Mutations in a nanobody designed against bacterial adenylate kinase

Target, bacterial adenylate kinase: MNIVFLGPPGAGKGTYADILSNMLNLPVIATGDLFRAEIERGTELGKKVEHYVKTGELVPDDIVIKLIENIIDSEEAKGGVIFDGFPRTVAQAKKLDELLAQRGKGIDIVIELSVPDDVIVRRLSSRRICPKCGRIYNLISNPPKDDEKCDFDGEKLIQRDDDKPETIRKRLKVYYERSAPLVSYYKSGKASKYLIIDTSRSVEDGYKNMIAALKGLGFELRTR

Starting nanobody, numbered sequentially along the chain: DVQLVESGGGLVQAGGSLRLSCAASGFNVGINDMYWGRQAPGKGREWVSGIRRNYGVTYYADSVKGRFTISRDNAKNTLYLQMNNLKPEDTALYYCARIGHGLEQPVYWGQGTQVTVSS

Modelled complex:
Amino acid sequence: MNIVFLGPPGAGKGTYADILSNMLNLPVIATGDLFRAEIERGTELGKKVEHYVKTGELVPDDIVIKLIENIIDSEEAKGGVIFDGFPRTVAQAKKLDELLAQRGKGIDIVIELSVPDDVIVRRLSSRRICPKCGRIYNLISNPPKDDEKCDFDGEKLIQRDDDKPETIRKRLKVYYERSAPLVSYYKSGKASKYLIIDTSRSVEDGYKNMIAALKGLGFELRTR
Amino acid sequence: DVQLVESGGGLVQAGGSLRLSCAASGFNVGINDMYWGRQAPGKGREWVSGIRRNYGVTYYADSVKGRFTISRDNAKNTLYLQMNNLKPEDTALYYCARIGHGLEQPVYWGQGTQVTVSS
């Protein structure tokens, strides 16, 4: 089963993809996380993509497509994959469809997360991340116990460069300019199911909304 | 249910080696971020090592770098910590953990396995 998450930055794609991954026993492909890991390791790939990742620009399609191809052929991906942050353009979506079709597969479900812009700005400006373990905090809704430190490993939390106030609205504008064709692409008669999930409230509310929508499609889901 | 069961601890002489195992059930270690931590008596918890989901990128605390190796066997659903050149200061209760990715996700801990390094 292959699933695509769509939604603006700060909509909670990473959170709900992680929940669904464990419910369905499917790996998540989070291209931003993969590239950040390569940058931290100092790999040749990390060096090639560092500029794009730090500025929020799209990594060139040939790099991303090769990475995706290697992942979908892995043992962990035999049952399918959850895509988080890819595809971001119609061109990428068409390439993904081609890769999957060569393997007798397709995109089964597209899940679009819906959140008002003002909620997104508040979420991203308050987001903090442990650079060591990757745990996500929100200074308003889910703060660490000790300010600026990870509860798990004590590492100093960071704010992503692209979560700074001056860049958040730019990221939203870029998303909406690029997402309308991509939304239309998936809705226009691809054999995929298309779900819109309100994630503007708590994680628990968004979880309940997602589970109800998936059960409405006839999936049997174990609760977390 | 999510469960983590550590094993492989024991008494070892300084300079020796041990391999810890963490048997997981109720989830897949290969698709989750996995960690080892430790706690010596009368001290706070210390992060030791982690392995990220996807690609298996590994991280180590400075105190163990070059001596300890984290790994996993996805077929056995088991996390490992190979500990070489053990020192008395490595004496602690060792825990494995699954750290949820994303906001408000829980951390799941094992009960721990005792490692005692004698001089």

All structures and outcomes described here come from computation rather than experiment.

1. The variant combining p.Ile31Val, p.Gly100Pro and p.His101Leu is predicted to be far less able to bind than the starting nanobody, which remains the template. Originally, binder Ile31 rests against target Asn25, Leu26 and Pro27, Gly100 grazes the target, and His101 hydrogen-bonds to target Asp18 and Asp33. The candidate cannot be placed reliably on the target, so contacts cannot explain the loss.

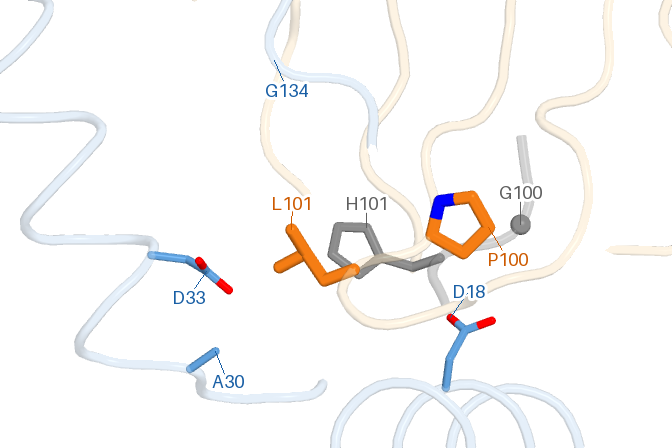
Mutations p.His101Leu and p.Gly100Pro (old side chain gray, new orange), with target Asp18, Ala30, Asp33 and Gly134 in blue. Dashes in these pictures mark polar contacts in a single prediction; the text counts only contacts that most of the models share.

2. With p.Asn54Ile, predicted binding goes up. This CDR2 position trades a hydrogen bond to the target's Val28 backbone for packing against target Ile29, Asp33, Leu34 and Ala37, while binder Arg53 takes over the backbone bond. Covering this largely nonpolar patch probably outweighs the polar contacts lost elsewhere. The candidate becomes the template.

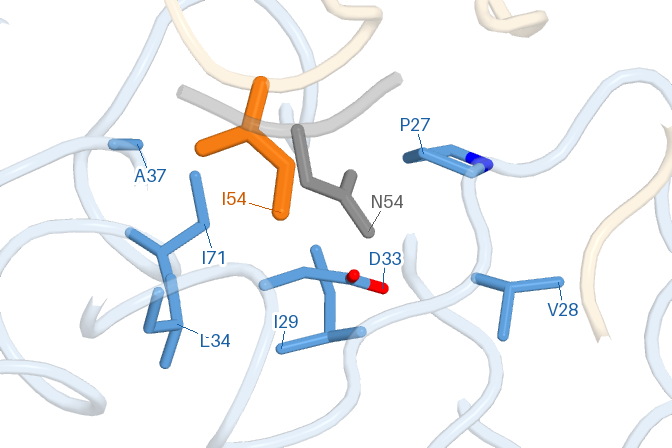
Mutation p.Asn54Ile, with target Val28, Ile29, Asp33, Leu34 and Ala37.

3. Were the binder to take on p.Tyr55Phe and p.Gly56Leu, the expected result would be weaker binding. Binder Phe55 still lies against target Arg41 and Ile71, but tyrosine's hydrogen bonds to the target's Ile71 backbone and Glu76 disappear. Position 56 only brushes target Glu76 either way. The missing hydroxyl may matter, although neither mutation is isolated.

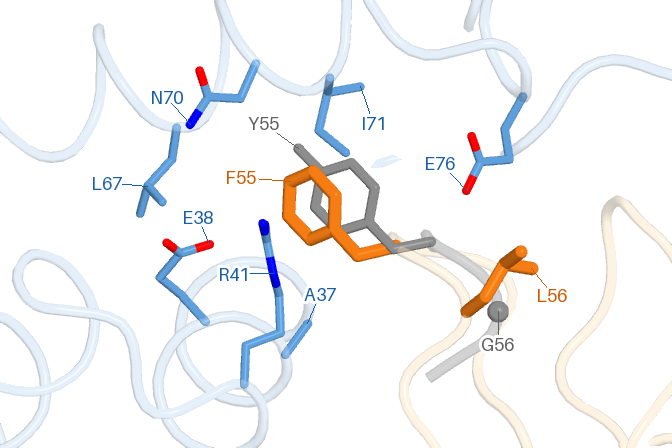
Mutations p.Tyr55Phe and p.Gly56Leu, with target Arg41, Asn70, Ile71 and Glu76.

4. Together, p.Arg53Lys, p.Tyr55Asp and p.Gln105Asn are predicted to leave the nanobody much less able to bind. Binder Lys53 keeps the bond to target Val28 but lacks arginine's salt bridge to target Asp33. Binder Asp55 pairs with target Arg41 at the cost of the ring's packing, and the shorter Asn105 loses target Thr15. The new charge pair apparently cannot compensate.

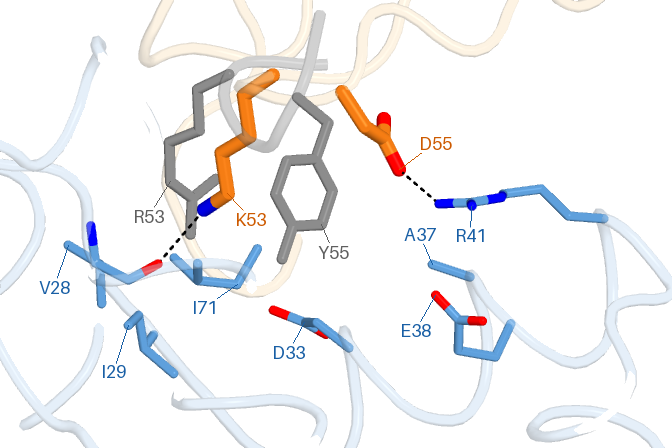
Mutations p.Tyr55Asp and p.Arg53Lys, with target Val28, Asp33, Arg41 and Ile71.

5. With p.Ile31His, p.Tyr55Trp and p.His101Leu, modelled binding drops sharply. Binder His31 adds a hydrogen bond to target Asn25. Binder Trp55 and Leu101 preserve packing, but the former loses hydrogen bonds to target Ile71 and Glu76, and the latter to target Asp18 and Asp84. This suggests that filling these sites is not sufficient.

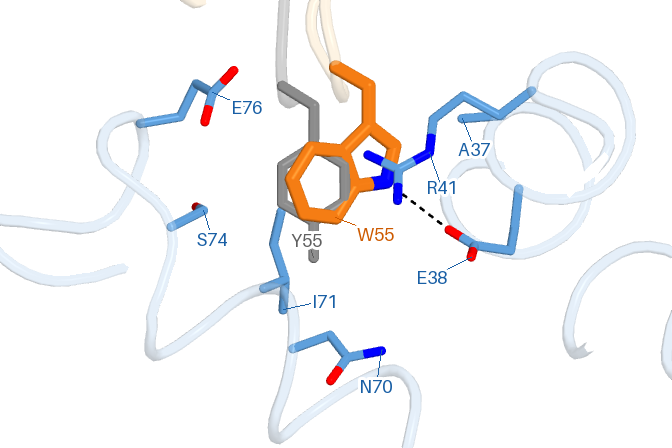
Mutation p.Tyr55Trp, with target Arg41, Asn70, Ile71 and Ser74.

6. Introducing p.Arg53His, p.Tyr55Ala and p.His101Tyr would bring a large predicted loss of binding. Binder His53 lacks the salt bridge to target Asp33, and Ala55 scarcely reaches target Arg41. Binder Tyr101 keeps the hydrogen bonds to target Asp18 and Asp84 and packs more widely, so the CDR2 mutations are the likelier cause.

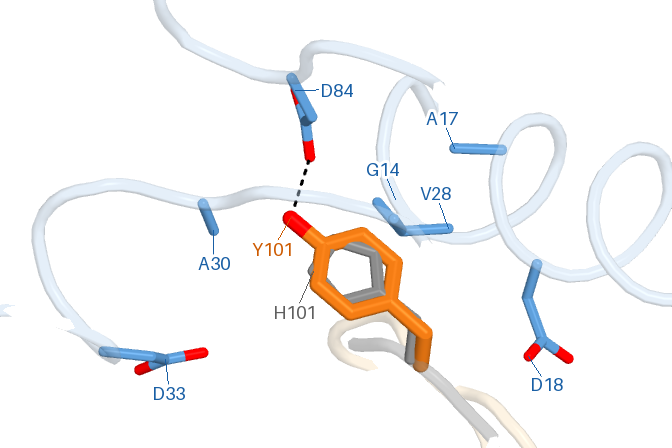
Mutation p.His101Tyr, with target Gly14, Ala17, Asp18, Val28 and Asp84.

7. The p.Glu104Asp variant is predicted to bind about as well as the template, which is retained. Both acidic side chains rest on target Ile136, so shortening this CDR3 residue appears to cost little.

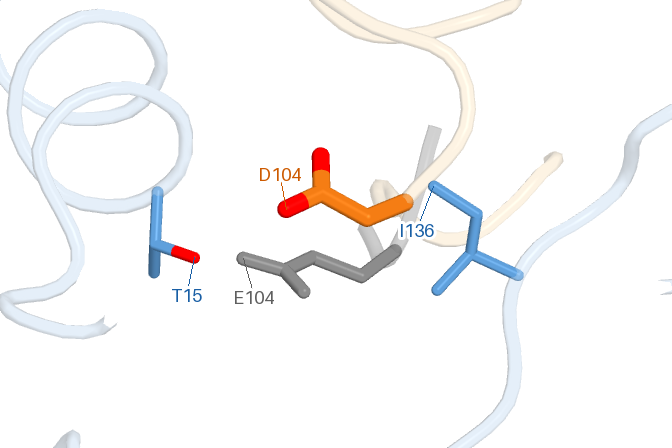
Mutation p.Glu104Asp, with target Thr15 and Ile136.

8. With p.Tyr55Gln, computed binding goes down. Binder Gln55 still touches target Ile71 but loses tyrosine's hydrogen bonds and its packing against target Arg41 and Ser74. A flexible amide seems a poor substitute for a broad ring on this helical surface.

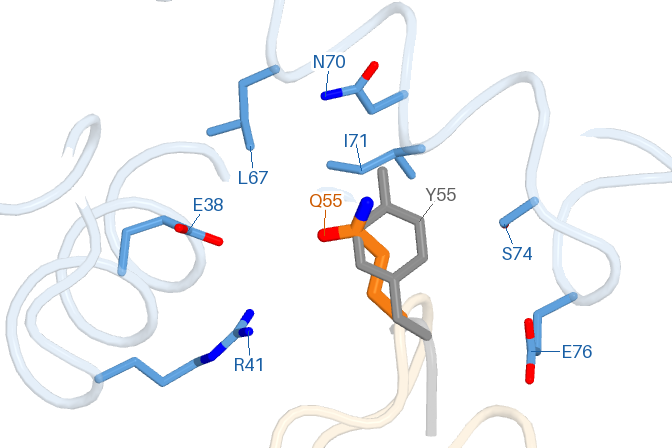
Mutation p.Tyr55Gln, with target Arg41, Ile71, Ser74 and Glu76.

9. Were the binder to adopt p.Glu104Ile, a large loss of binding would be expected. Binder Ile104 contacts target Asn142 and Val203 instead of Ile136. In CDR2, binder Arg52, Arg53 and Tyr55 lose polar links to target Glu40, Val28 and Glu76, respectively. The hydrophobic replacement may therefore shift how the whole nanobody sits.

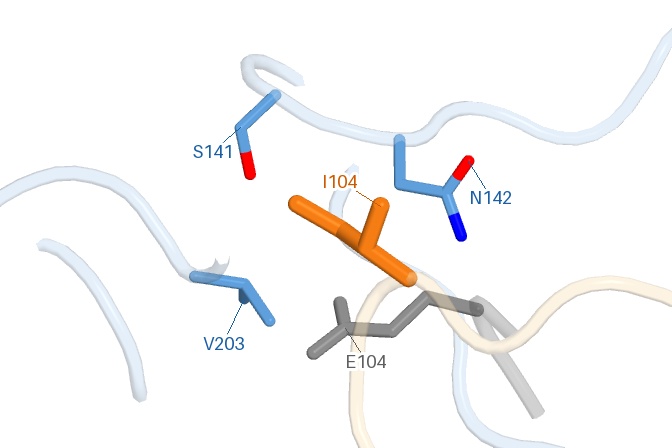
Mutation p.Glu104Ile, with target Ser141, Asn142 and Val203 and the old binder overlaid on the new pose.

10. The p.Tyr55Asn variant is modelled as less able to bind. Binder Asn55 only skims target Leu34 and Glu38, giving up tyrosine's contacts, and binder Arg52 and Arg53 lose their salt bridges. Asparagine is probably too short to span target Arg41 and Ile71.

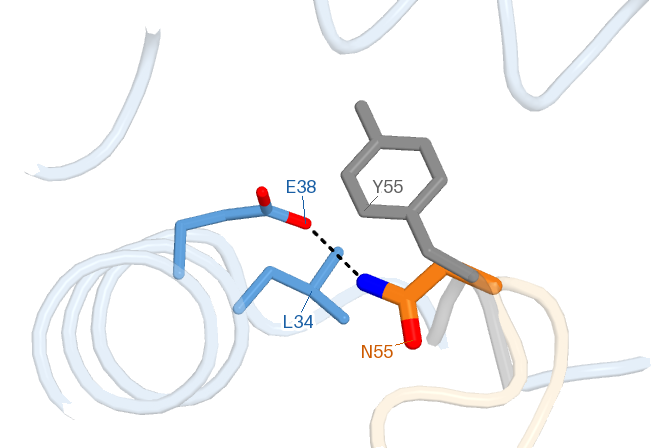
Mutation p.Tyr55Asn, with target Leu34 and Glu38 and the old binder overlaid on the new pose.

11. With p.Tyr55Ser, predicted binding falls steeply. Binder Ser55 makes no lasting contact, and neighbouring Ile54 slips from target Asp33 and Leu34 toward Pro27 and Ile71. A hydroxyl seems of little use here without a ring to position it.

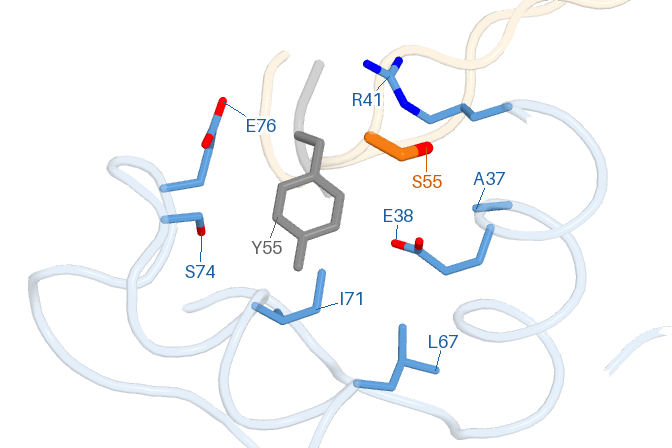
Mutation p.Tyr55Ser, with target Arg41, Ile71, Ser74 and Glu76.

12. Taking on p.Ile31Val and p.Gly100Pro would give a predicted improvement in binding. In CDR1, Val31 keeps target Asn25 and Pro27 and adds Asn22 and Leu26. New hydrogen bonds join binder Asn28 to target Asn22, and binder Leu103 to target Ile136. Binder Pro100 makes little contact but may stiffen CDR3. Their contributions cannot be separated, and both mutations enter the template.

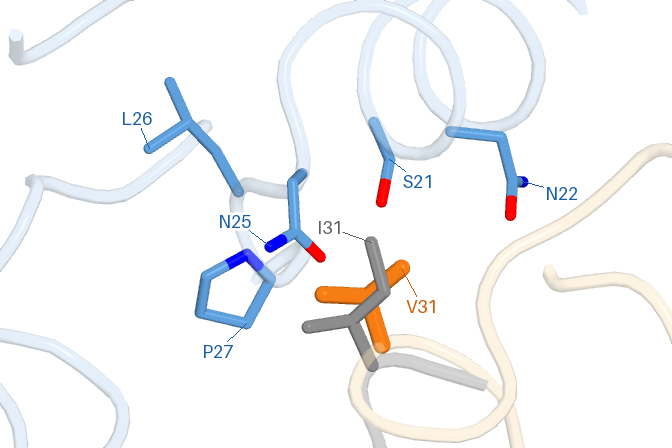
Mutation p.Ile31Val, with target Asn22, Asn25, Leu26 and Pro27.

13. The candidate carrying p.Arg52Ser, p.Leu103Pro and p.Glu104Asp is predicted to be about as able to bind as the template, and is not kept. Removing binder Arg52 sacrifices a salt bridge to target Glu40 but also ends a close approach to the like-charged target Arg36. Binder Pro103 stays against target Ile136 while its backbone bonding moves to target Asn142, and binder Asp104 switches to target Ser141 and Val203. These changes may roughly cancel.

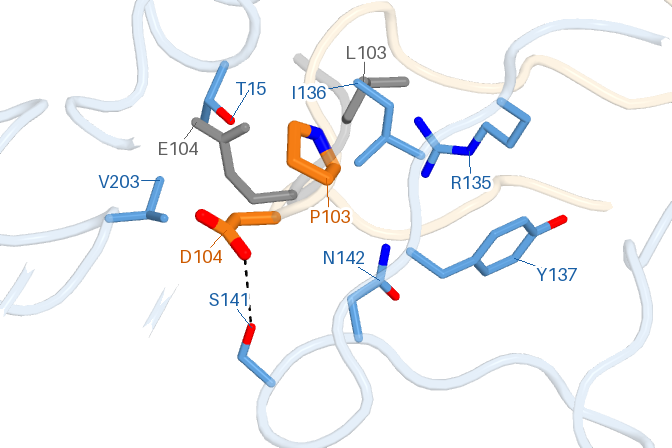
Mutations p.Glu104Asp and p.Leu103Pro, with target Ile136, Ser141, Asn142 and Val203 and the old binder overlaid on the new pose.

14. With p.His101Leu alone, computed binding drops greatly. Leucine still touches target Asp18 and Val28 but loses target Gly14 and the hydrogen bonds to target Asp18 and Asp84. A purely aliphatic side chain appears ill suited to this acidic site, which may also help explain candidates 1 and 5.

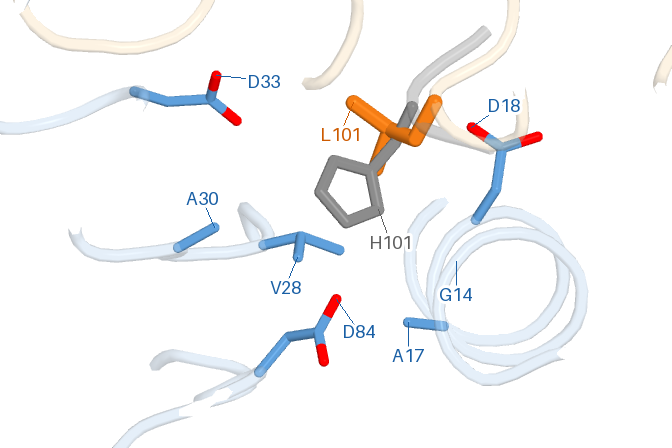
Mutation p.His101Leu, with target Gly14, Asp18, Val28 and Asp84.

15. Were the binder to acquire p.Asn28Tyr, p.Gly30Arg and p.Leu103Asn, the expected result would be stronger binding. Binder Tyr28 lies against target Asn22 and Asn25 and hydrogen-bonds to target Arg222. Where glycine had no stable contact, binder Arg30 bonds to target Asn25 and the Glu76 backbone. Binder Asn103 still touches target Ile136 but loses its backbone hydrogen bonds. The gain plausibly arises in CDR1, though no mutation is isolated, and all three enter the template.

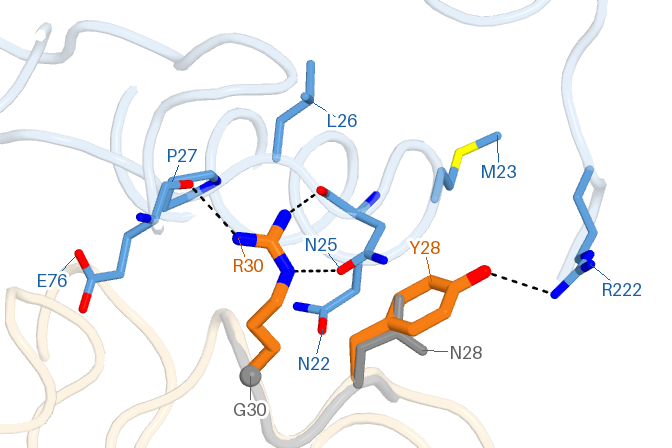
Mutations p.Asn28Tyr and p.Gly30Arg, with target Asn22, Asn25, Glu76 and Arg222.

16. Combining p.Arg30Thr, p.Ile99Leu and p.His101Phe is predicted to leave the nanobody less able to bind. Binder Thr30 keeps a hydrogen bond to target Asn25 but none to the target backbone, and Leu99 loses a marginal contact with target Arg135. Binder Phe101 packs broadly but cannot hydrogen-bond to target Asp84. The lost polar contacts may share responsibility.

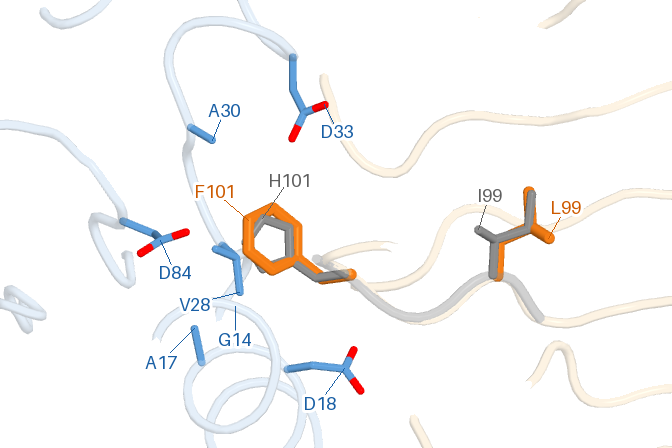
Mutations p.His101Phe and p.Ile99Leu, with target Ala17, Asp18, Val28 and Asp84.

Candidate 15 is the best overall, with far better predicted binding than the starting nanobody. It carries p.Asn28Tyr, p.Gly30Arg, p.Ile31Val, p.Asn54Ile, p.Gly100Pro and p.Leu103Asn.

Final sequence: DVQLVESGGGLVQAGGSLRLSCAASGFYVRVNDMYWGRQAPGKGREWVSGIRRIYGVTYYADSVKGRFTISRDNAKNTLYLQMNNLKPEDTALYYCARIPHGNEQPVYWGQGTQVTVSS

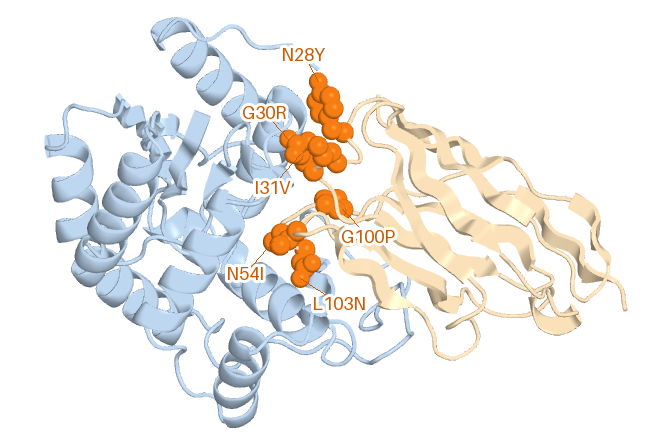
The final complex, with the target pale blue, the binder pale orange and side chains that differ from the start as orange spheres.

Against this target, the predictions favor hydrophobic isoleucine at binder position 54, covering target Ile29, Leu34 and Ala37, and rings that both pack and hydrogen-bond at positions 55 and 101. Binder Tyr55 spans target Arg41, Ile71 and Ser74, while binder His101 engages target Asp18 and Asp84. Binder Arg53 adds a salt bridge to target Asp33. In CDR1, the predictions favor aromatic Tyr28, long, hydrogen-donating Arg30 and compact Val31 around target Asn22 to Pro27, although these, like binder Pro100, are supported only in combination.

Binder positions 52 and 103 appear more tolerant, and position 104 accepts either acidic residue. The predictions disfavor leucine at 101, isoleucine at 104 and smaller polar residues at 55, where every candidate that replaces tyrosine fares worse.